User: The target is a peptidoglycan binding-like domain-containing protein from Paracoccaceae: MINRRNILISAPAALLCAHAATAQSAGVTVEEVRAVFEQRDRGTRMMAQRGLQGEGYYTGPIDGAWGPGTAEAYRKLIASPRYQRHASGWTWSREAQVIDTLLFLNSDAFL

The starting binder is a nanobody, numbered sequentially along its chain: DVQLVESGGGLVQPGGSLRLSCAASESIVGRYAMAWYRQGPGEQRELVAVIYLGGIIIYADSVKGRFTISRDNAKNMVYLLMSNLRPEDTAVYYCNRYHGEPWGQGTQVTVSS

Structure prediction before any mutation:
Amino acid sequence: MINRRNILISAPAALLCAHAATAQSAGVTVEEVRAVFEQRDRGTRMMAQRGLQGEGYYTGPIDGAWGPGTAEAYRKLIASPRYQRHASGWTWSREAQVIDTLLFLNSDAFL
Amino acid sequence: DVQLVESGGGLVQPGGSLRLSCAASESIVGRYAMAWYRQGPGEQRELVAVIYLGGIIIYADSVKGRFTISRDNAKNMVYLLMSNLRPEDTAVYYCNRYHGEPWGQGTQVTVSS
Repeated sequence: MINRRNILISAPAALLCAHAATAQSAGVTVEEVRAVFEQRDRGTRMMAQRGLQGEGYYTGPIDGAWGPGTAEAYRKLIASPRYQRHASGWTWSREAQVIDTLLFLNSDAFL
Repeated sequence: DVQLVESGGGLVQPGGSLRLSCAASESIVGRYAMAWYRQGPGEQRELVAVIYLGGIIIYADSVKGRFTISRDNAKNMVYLLMSNLRPEDTAVYYCNRYHGEPWGQGTQVTVSS
């Protein structure tokens, strides 16, 4: 009844997984960000673009439209050390991670 | 540095309600996304709710529909209204700017039969 062995367990094939056992899922993708971006009202989409503009990742129009410039800005954000540092500490749902990525630069009004 | 003072915790029966408050020593509530976290006995601190600039809110799945985060920028306060409390909500609750440090002392919530 009590399945202790059902326990995942730490000692996998490689010597305790080299400590590196931070079982992080693949990171949030730009496609996931686009999906939630397109579900927001226009004001929120423009606010997200303004955050990207304020960080210097985005130079296009603040119009709430997802185009190649917005996609590239999110690629830059996701690759950034500040974002990666925050993402490494996530312990919540994928949906929340994607929304957090969408609004990352709106977590701080003056980076 | 910013000081964060959480209050409003206490002992409550299952199904009960509590309202937590968070006072910040500096004017940060209108300038950052704000969050509530909690840490149960022997557990890691976990996100409970976030309120972003512009008013978008996310909740942990375990509290969605029962908890409500809000803020008052003019008073530099953040709130967590907790309803229909369950024993698994027992934890020390902390507020902070989202992704922020340092932490306050927290406020203990105990849901006990």

Expert: Every structure and effect on binding here is a computational prediction, not a measurement.

User: Does mutating the binder's Tyr52 to Arg tend to improve or spoil binding?

Expert: It is predicted to spoil it badly. In the parent sequence, the best design so far, Tyr52 in CDR2 hydrogen-bonds to the target's Asp100 and rests against its Leu103. With arginine, the binder cannot be placed reliably. Arginine could in principle pair with aspartate, so the result suggests that this site needs the shape and nonpolar face of the ring as well as a polar tip.

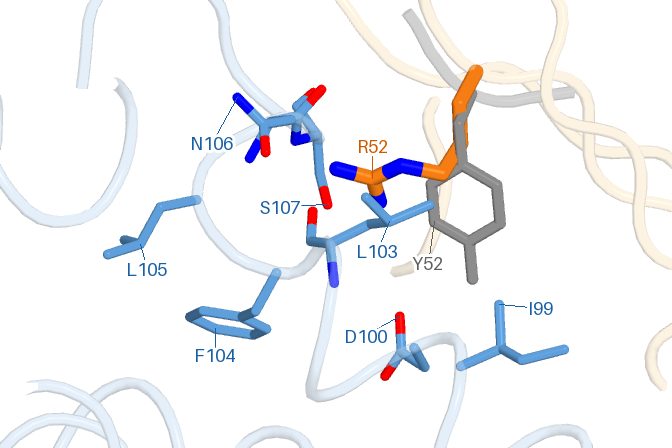
Tyr52 to Arg is overlaid on the parent pose, with the old side chain gray, the new one orange and target residues, including Asp100 and Leu103, blue. Dashes in these pictures mark polar contacts in a single prediction; the text goes by what most predictions agree on, which may be fewer bonds.

User: What's Arg31 to Val likely to do to binding?

Expert: Likely nothing, by the prediction, so the parent sequence stays. This CDR1 residue forms a backbone-to-backbone hydrogen bond with the target's Ala109, and valine keeps it, as such a bond needs no particular side chain. The binder's Tyr98 also gains a hydrogen bond and packing with the target's His86, without evident benefit.

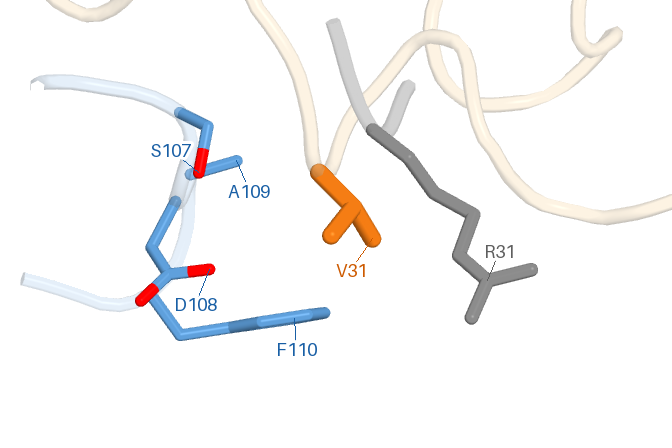
Arg31 to Val is shown beside the target's Asp108, Ala109 and Phe110.

User: Rate Arg31 to His as a modification to the binder.

Expert: Neutral for predicted binding, and it is not kept. The backbone bond to the target's Ala109 disappears and histidine only grazes its Phe110, while the binder's Leu53 picks up the target's Met47. With valine and histidine both tolerated, the arginine's charge appears to matter little.

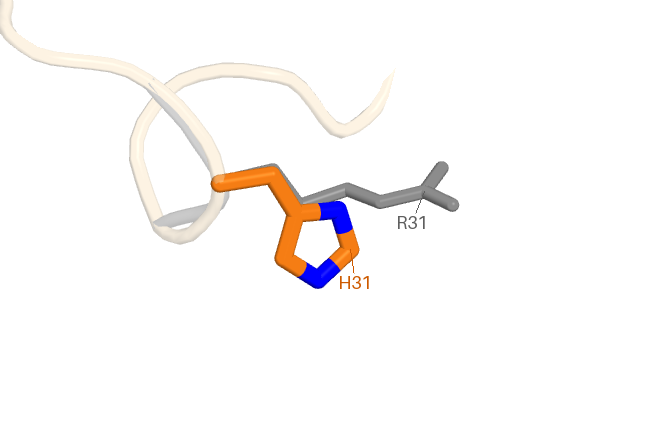
Arg31 to His is shown with the old binder overlaid on the new pose and no target residue near enough to draw.

User: Does binding survive Gly54 to Ser intact?

Expert: Yes, it is computed to stay about level, so the parent sequence stands. Gly54 in CDR2 only brushes the target's Met47, whereas serine meets its Thr44. Elsewhere, the binder's Leu53, Asp61 and Tyr98 gain contacts with the target's Met47, Trp92 and His86, respectively. There seems to be room for a side chain here, though a small polar one earns nothing.

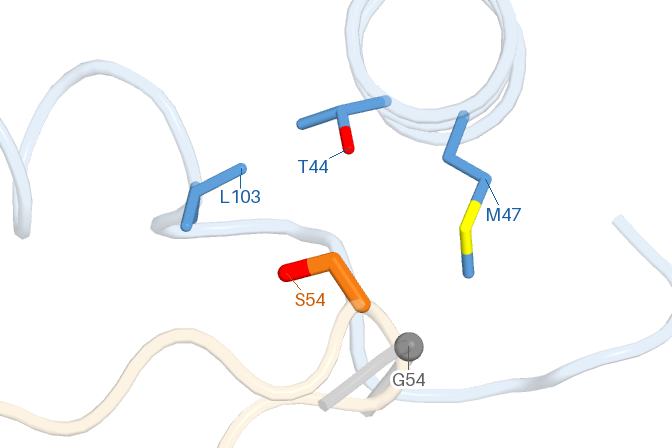
Gly54 to Ser is shown with the target's Thr44, Met47 and Leu103.

User: Would a design with Tyr52 to Asn and Tyr98 to Arg be preferred over the parent sequence?

Expert: No, the parent sequence is predicted to bind far better. Both tyrosines, from CDR2 and CDR3, hydrogen-bond to the target's Asp100, and without them no dependable binding arrangement emerges. Asparagine may be too short and arginine too flexible to stand in for the rings, but their effects cannot be separated.

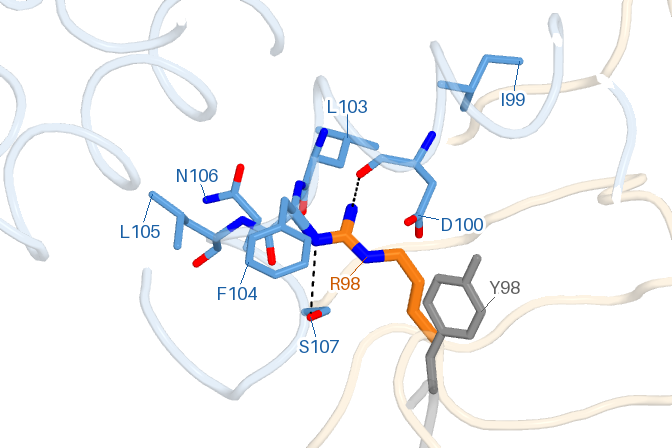
Tyr98 to Arg is shown near the target's Asp100, Phe104 and Ser107.

User: Would Tyr32 to Phe with Ile56 to Pro strengthen the binder's grip?

Expert: No, the modelled grip weakens. In the parent sequence, Tyr32 in CDR1 lies against the target's Asp108, and Ile56 in CDR2 against the target's Thr44 and Leu103. The new design's placement is uncertain. Phenylalanine removes a hydroxyl, while proline restricts the backbone and may distort CDR2, so either could contribute.

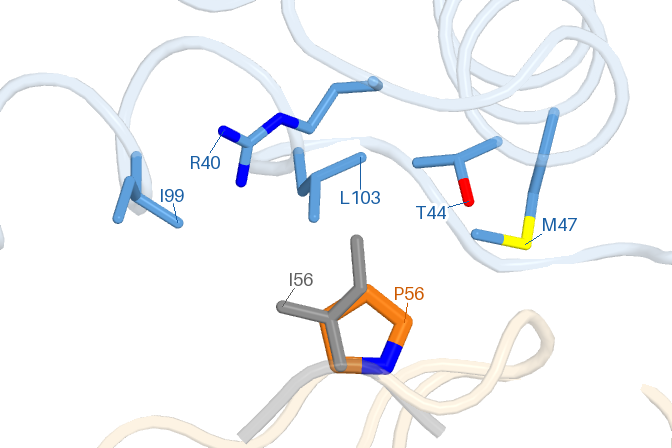
Ile56 to Pro is shown with the target's Arg40, Thr44 and Leu103.

User: Does Gly54 to Met tend to improve or spoil binding?

Expert: It improves predicted binding, and this design becomes the parent sequence. Where glycine hardly reaches the target's Met47, methionine settles against both that residue and the target's Thr44. Its long, nonpolar side chain probably covers this helix surface as serine cannot. The binder's Tyr98 also engages the target's His86, but that happens in neutral designs too, making it a weaker explanation.

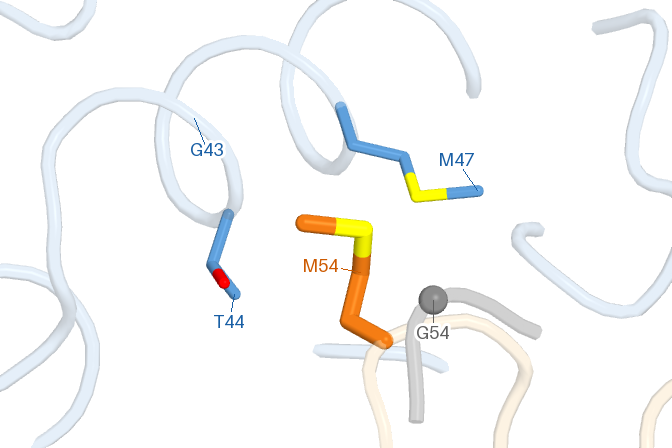
Gly54 to Met is shown beside the target's Gly43, Thr44 and Met47.

User: What's Val50 to Ile likely to do?

Expert: Likely enhance binding, according to the prediction, and it is carried forward alongside Met54. Both side chains at this CDR2 position touch the target's Trp92, and isoleucine's extra carbon plausibly fits the indole ring more snugly. The binder's Ile58 and Ala60 gain contact with the target's Trp90 and Trp92, respectively. Meanwhile Ile58 leaves the target's Asp100, and the binder's Asp61 loses a hydrogen bond to the target's Ser93 backbone. The nonpolar gains seem to outweigh these losses.

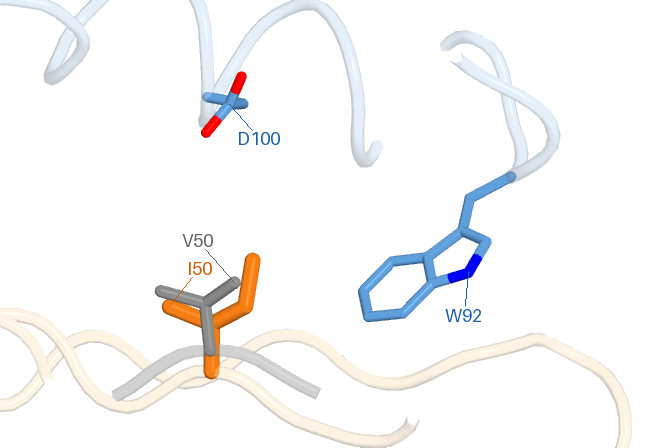
Val50 to Ile is shown with the target's Trp92 and Asp100.

User: Rate the combination of Ile50 to Trp, Ile58 to Phe and Tyr59 to Leu.

Expert: Very harmful to predicted binding. In the parent sequence, Ile50 meets the target's Trp92, Tyr59 skims that ring, and Ile58 nestles among the target's Trp90, Trp92, Ala96 and Ile99. The new design has no trustworthy placement. Larger aromatic rings may overcrowd a patch that the isoleucines already fill, although no single mutation can be blamed.

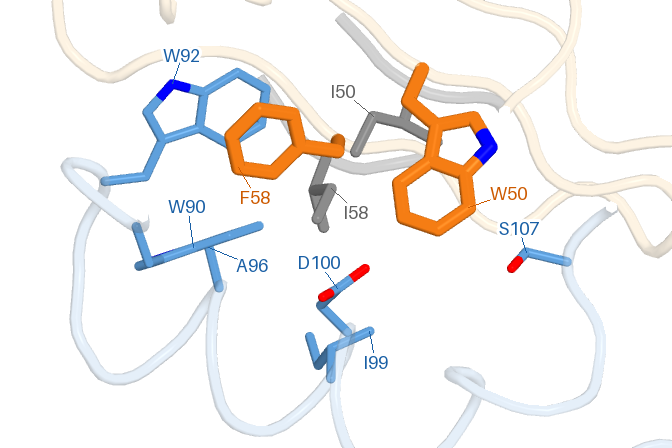
Ile58 to Phe and Ile50 to Trp are overlaid on the parent pose near the target's Trp90, Trp92, Ala96 and Ile99.

User: Does binding survive Tyr59 to Thr and Arg97 to Lys intact?

Expert: No, it is expected to weaken. Threonine keeps Tyr59's glancing contact with the target's Trp92, while lysine in CDR3 loses Arg97's faint touch on the target's Asp108. The binder's Tyr32 also parts from the target's Leu111. These small changes do not clearly explain the decline.

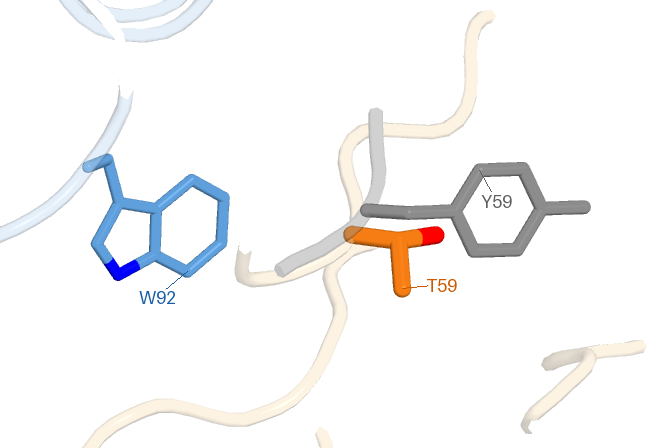
Tyr59 to Thr is shown next to the target's Trp92.

User: Would Tyr98 to Pro be preferred over the parent sequence for engaging the target?

Expert: No, the parent sequence binds far better in the prediction. Tyr98 both leans on and hydrogen-bonds to the target's Asp100. Proline cannot donate that bond and touches the target's Ser107 instead. The binder shifts, gaining contact between its His99 and the target's Phe104, while its Tyr32, Ile58 and Ala60 lose the target's Leu111, Trp90 and Trp92, respectively. Tyr98 thus looks like an anchor, though proline may also bend CDR3.

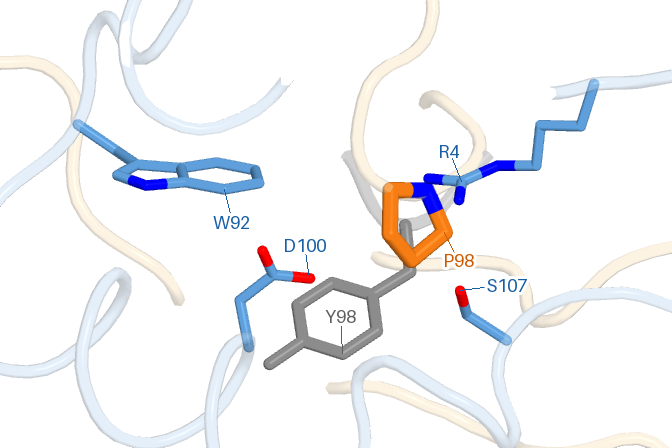
Tyr98 to Pro is shown with the old binder overlaid on the new pose, near the target's Trp92, Asp100 and Ser107.

User: Would Ile50 to Lys with Met54 to Tyr strengthen the grip?

Expert: No, the computed grip is much weaker. The parent sequence sets Ile50 against the target's Trp92 and Met54 along the target's Gly43, Thr44 and Met47, but this design finds no convincing fit. Burying lysine's charge is probably costly, and a rigid tyrosine may follow the helix less well than methionine. Either or both could be responsible.

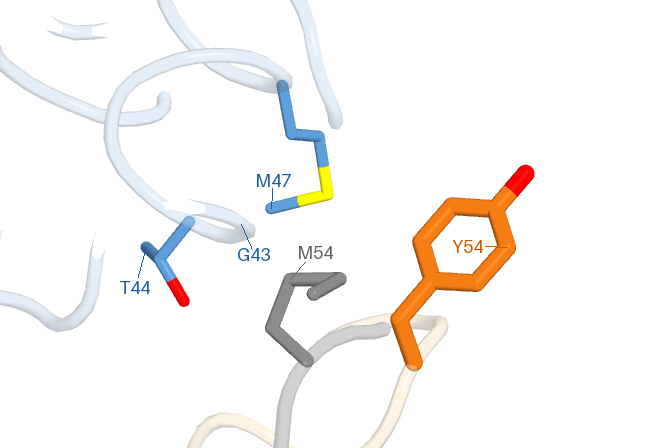
Met54 to Tyr is shown with the target's Gly43, Thr44 and Met47.

User: Do Tyr52 to Leu, Leu53 to Gln and Met54 to His together tend to improve or spoil binding?

Expert: They are predicted to spoil it severely, leaving the binder's position unresolved. Leucine cannot reproduce Tyr52's hydrogen bond to the target's Asp100, and histidine is a more polar partner than Met54 for the target's Met47. Leu53 only grazes the target's Asn106, so its replacement may matter less, but this design does not isolate it.

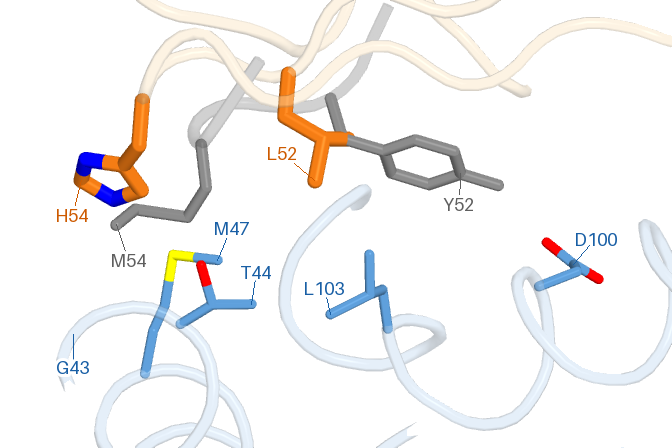
Tyr52 to Leu and Met54 to His are shown with the target's Thr44, Met47, Asp100 and Leu103.

User: What are Ile56 to Val and Ile57 to Glu likely to do to binding?

Expert: Likely enhance it, as modelled, and both join the parent sequence. Valine keeps Ile56's contact with the target's Leu103, and neither side chain at neighboring position 57 touches the target steadily. The binder's His99 loses its packing with the target's His86. The contacts do not explain the gain, though glutamate might suit a position facing solvent better than isoleucine does.

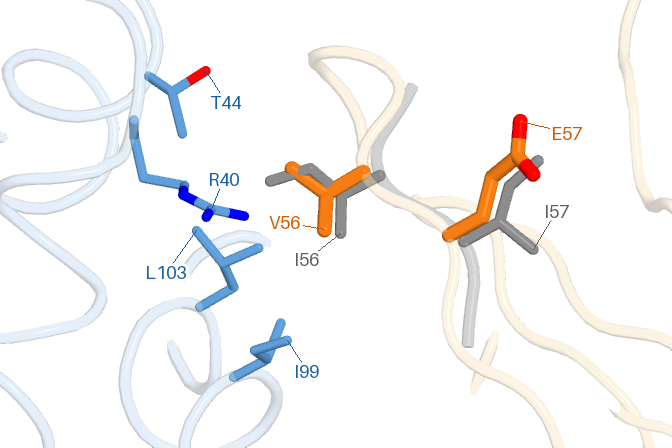
Ile56 to Val and Ile57 to Glu are shown near the target's Arg40, Thr44, Ile99 and Leu103.

User: Rate Val29 to Leu, Ile50 to Val and Tyr52 to Arg as a set.

Expert: Most likely very harmful, with no reliable complex predicted. Val29 in CDR1 has no stable target contact. Valine at position 50 undoes the favorable mutation beside the target's Trp92, and arginine removes the tyrosine that engages the target's Asp100 and Leu103. Tyr52 to Arg alone is highly damaging in the starting sequence, making it the leading suspect.

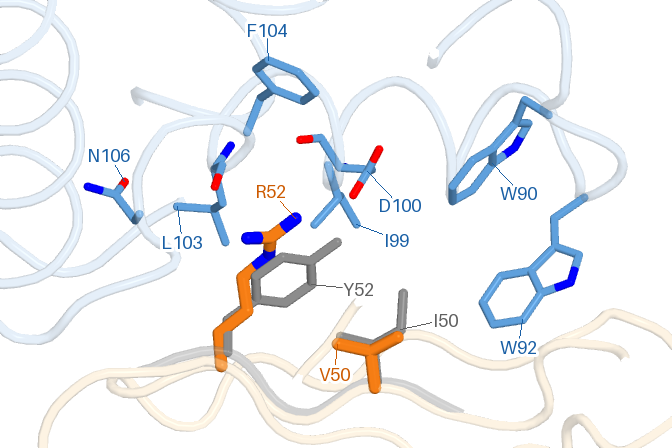
Tyr52 to Arg and Ile50 to Val are overlaid on the parent pose near the target's Trp92, Asp100 and Leu103.

User: Does binding survive Tyr52 to Gln and Tyr59 to Phe intact?

Expert: No, predicted binding falls sharply, and the binder's placement becomes uncertain. Tyr59 only skims the target's Trp92, and phenylalanine preserves its ring. The likelier cause is therefore glutamine, which can form hydrogen bonds but lacks the ring that spans the target's Asp100 and Leu103. Neither mutation is tested alone, however.

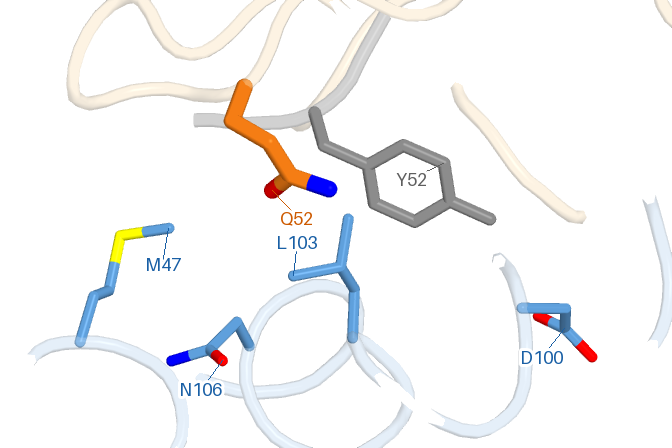
Tyr52 to Gln is shown with the target's Met47, Asp100, Leu103 and Asn106.

User: Would Gly30 to Ser, His99 to Gly and Glu101 to Gly strengthen the grip?

Expert: Yes, they strengthen predicted binding, and all are kept. Binder positions 30 in CDR1 and 101 in CDR3 make no lasting target contact before or after, and position 99 gives up a faint touch on the target's His86. The binder's Tyr98, however, now also rests against the target's Ser107. The glycines may let CDR3 settle more comfortably, but no individual mutation can be credited.

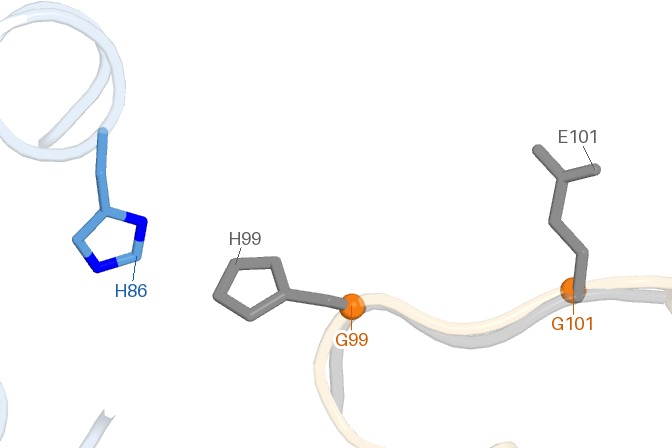
His99 to Gly and Glu101 to Gly are shown with the target's His86.

User: Which design is best overall?

Expert: The best carries Gly30 to Ser, Val50 to Ile, Gly54 to Met, Ile56 to Val, Ile57 to Glu, His99 to Gly and Glu101 to Gly. It is predicted to bind far better than the starting nanobody, with a confidently modelled interface.

Its sequence is: DVQLVESGGGLVQPGGSLRLSCAASESIVSRYAMAWYRQGPGEQRELVAIIYLMGVEIYADSVKGRFTISRDNAKNMVYLLMSNLRPEDTAVYYCNRYGGGPWGQGTQVTVSS

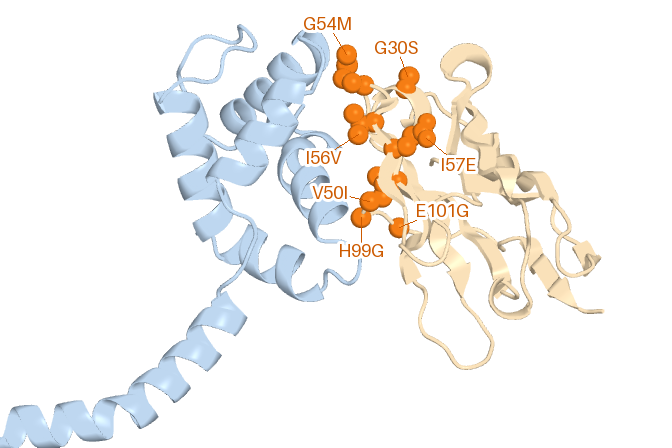
The whole final complex is shown with the target pale blue, the binder pale orange and side chains that differ from the start as orange spheres.

User: What does this target want from a binder?

Expert: The predictions favor tyrosines at binder positions 52 and 98, both hydrogen-bonded to the target's Asp100. The first also covers the target's Leu103, and the second bonds to its His86 and touches its Ser107.

Around them, the predictions favor moderately sized nonpolar side chains. The binder's Leu47, Ile50, Ile58 and Ala60 gather around the target's Trp92, the binder's Met54 lies along the target's Gly43, Thr44 and Met47, and the binder's Val56 meets the target's Leu103. The binder's Tyr32 and Ala33 add contact with the target's Asp108 and Ser107, and the binder's Lys64 forms a salt bridge with the target's Glu95.

They argue against replacing either key tyrosine, even with a positive charge that looks complementary to the aspartate. Less certainly, because these mutations come only in combinations, they disfavor bulk or charge at binder position 50, rings at 54 and 58, and proline at 56.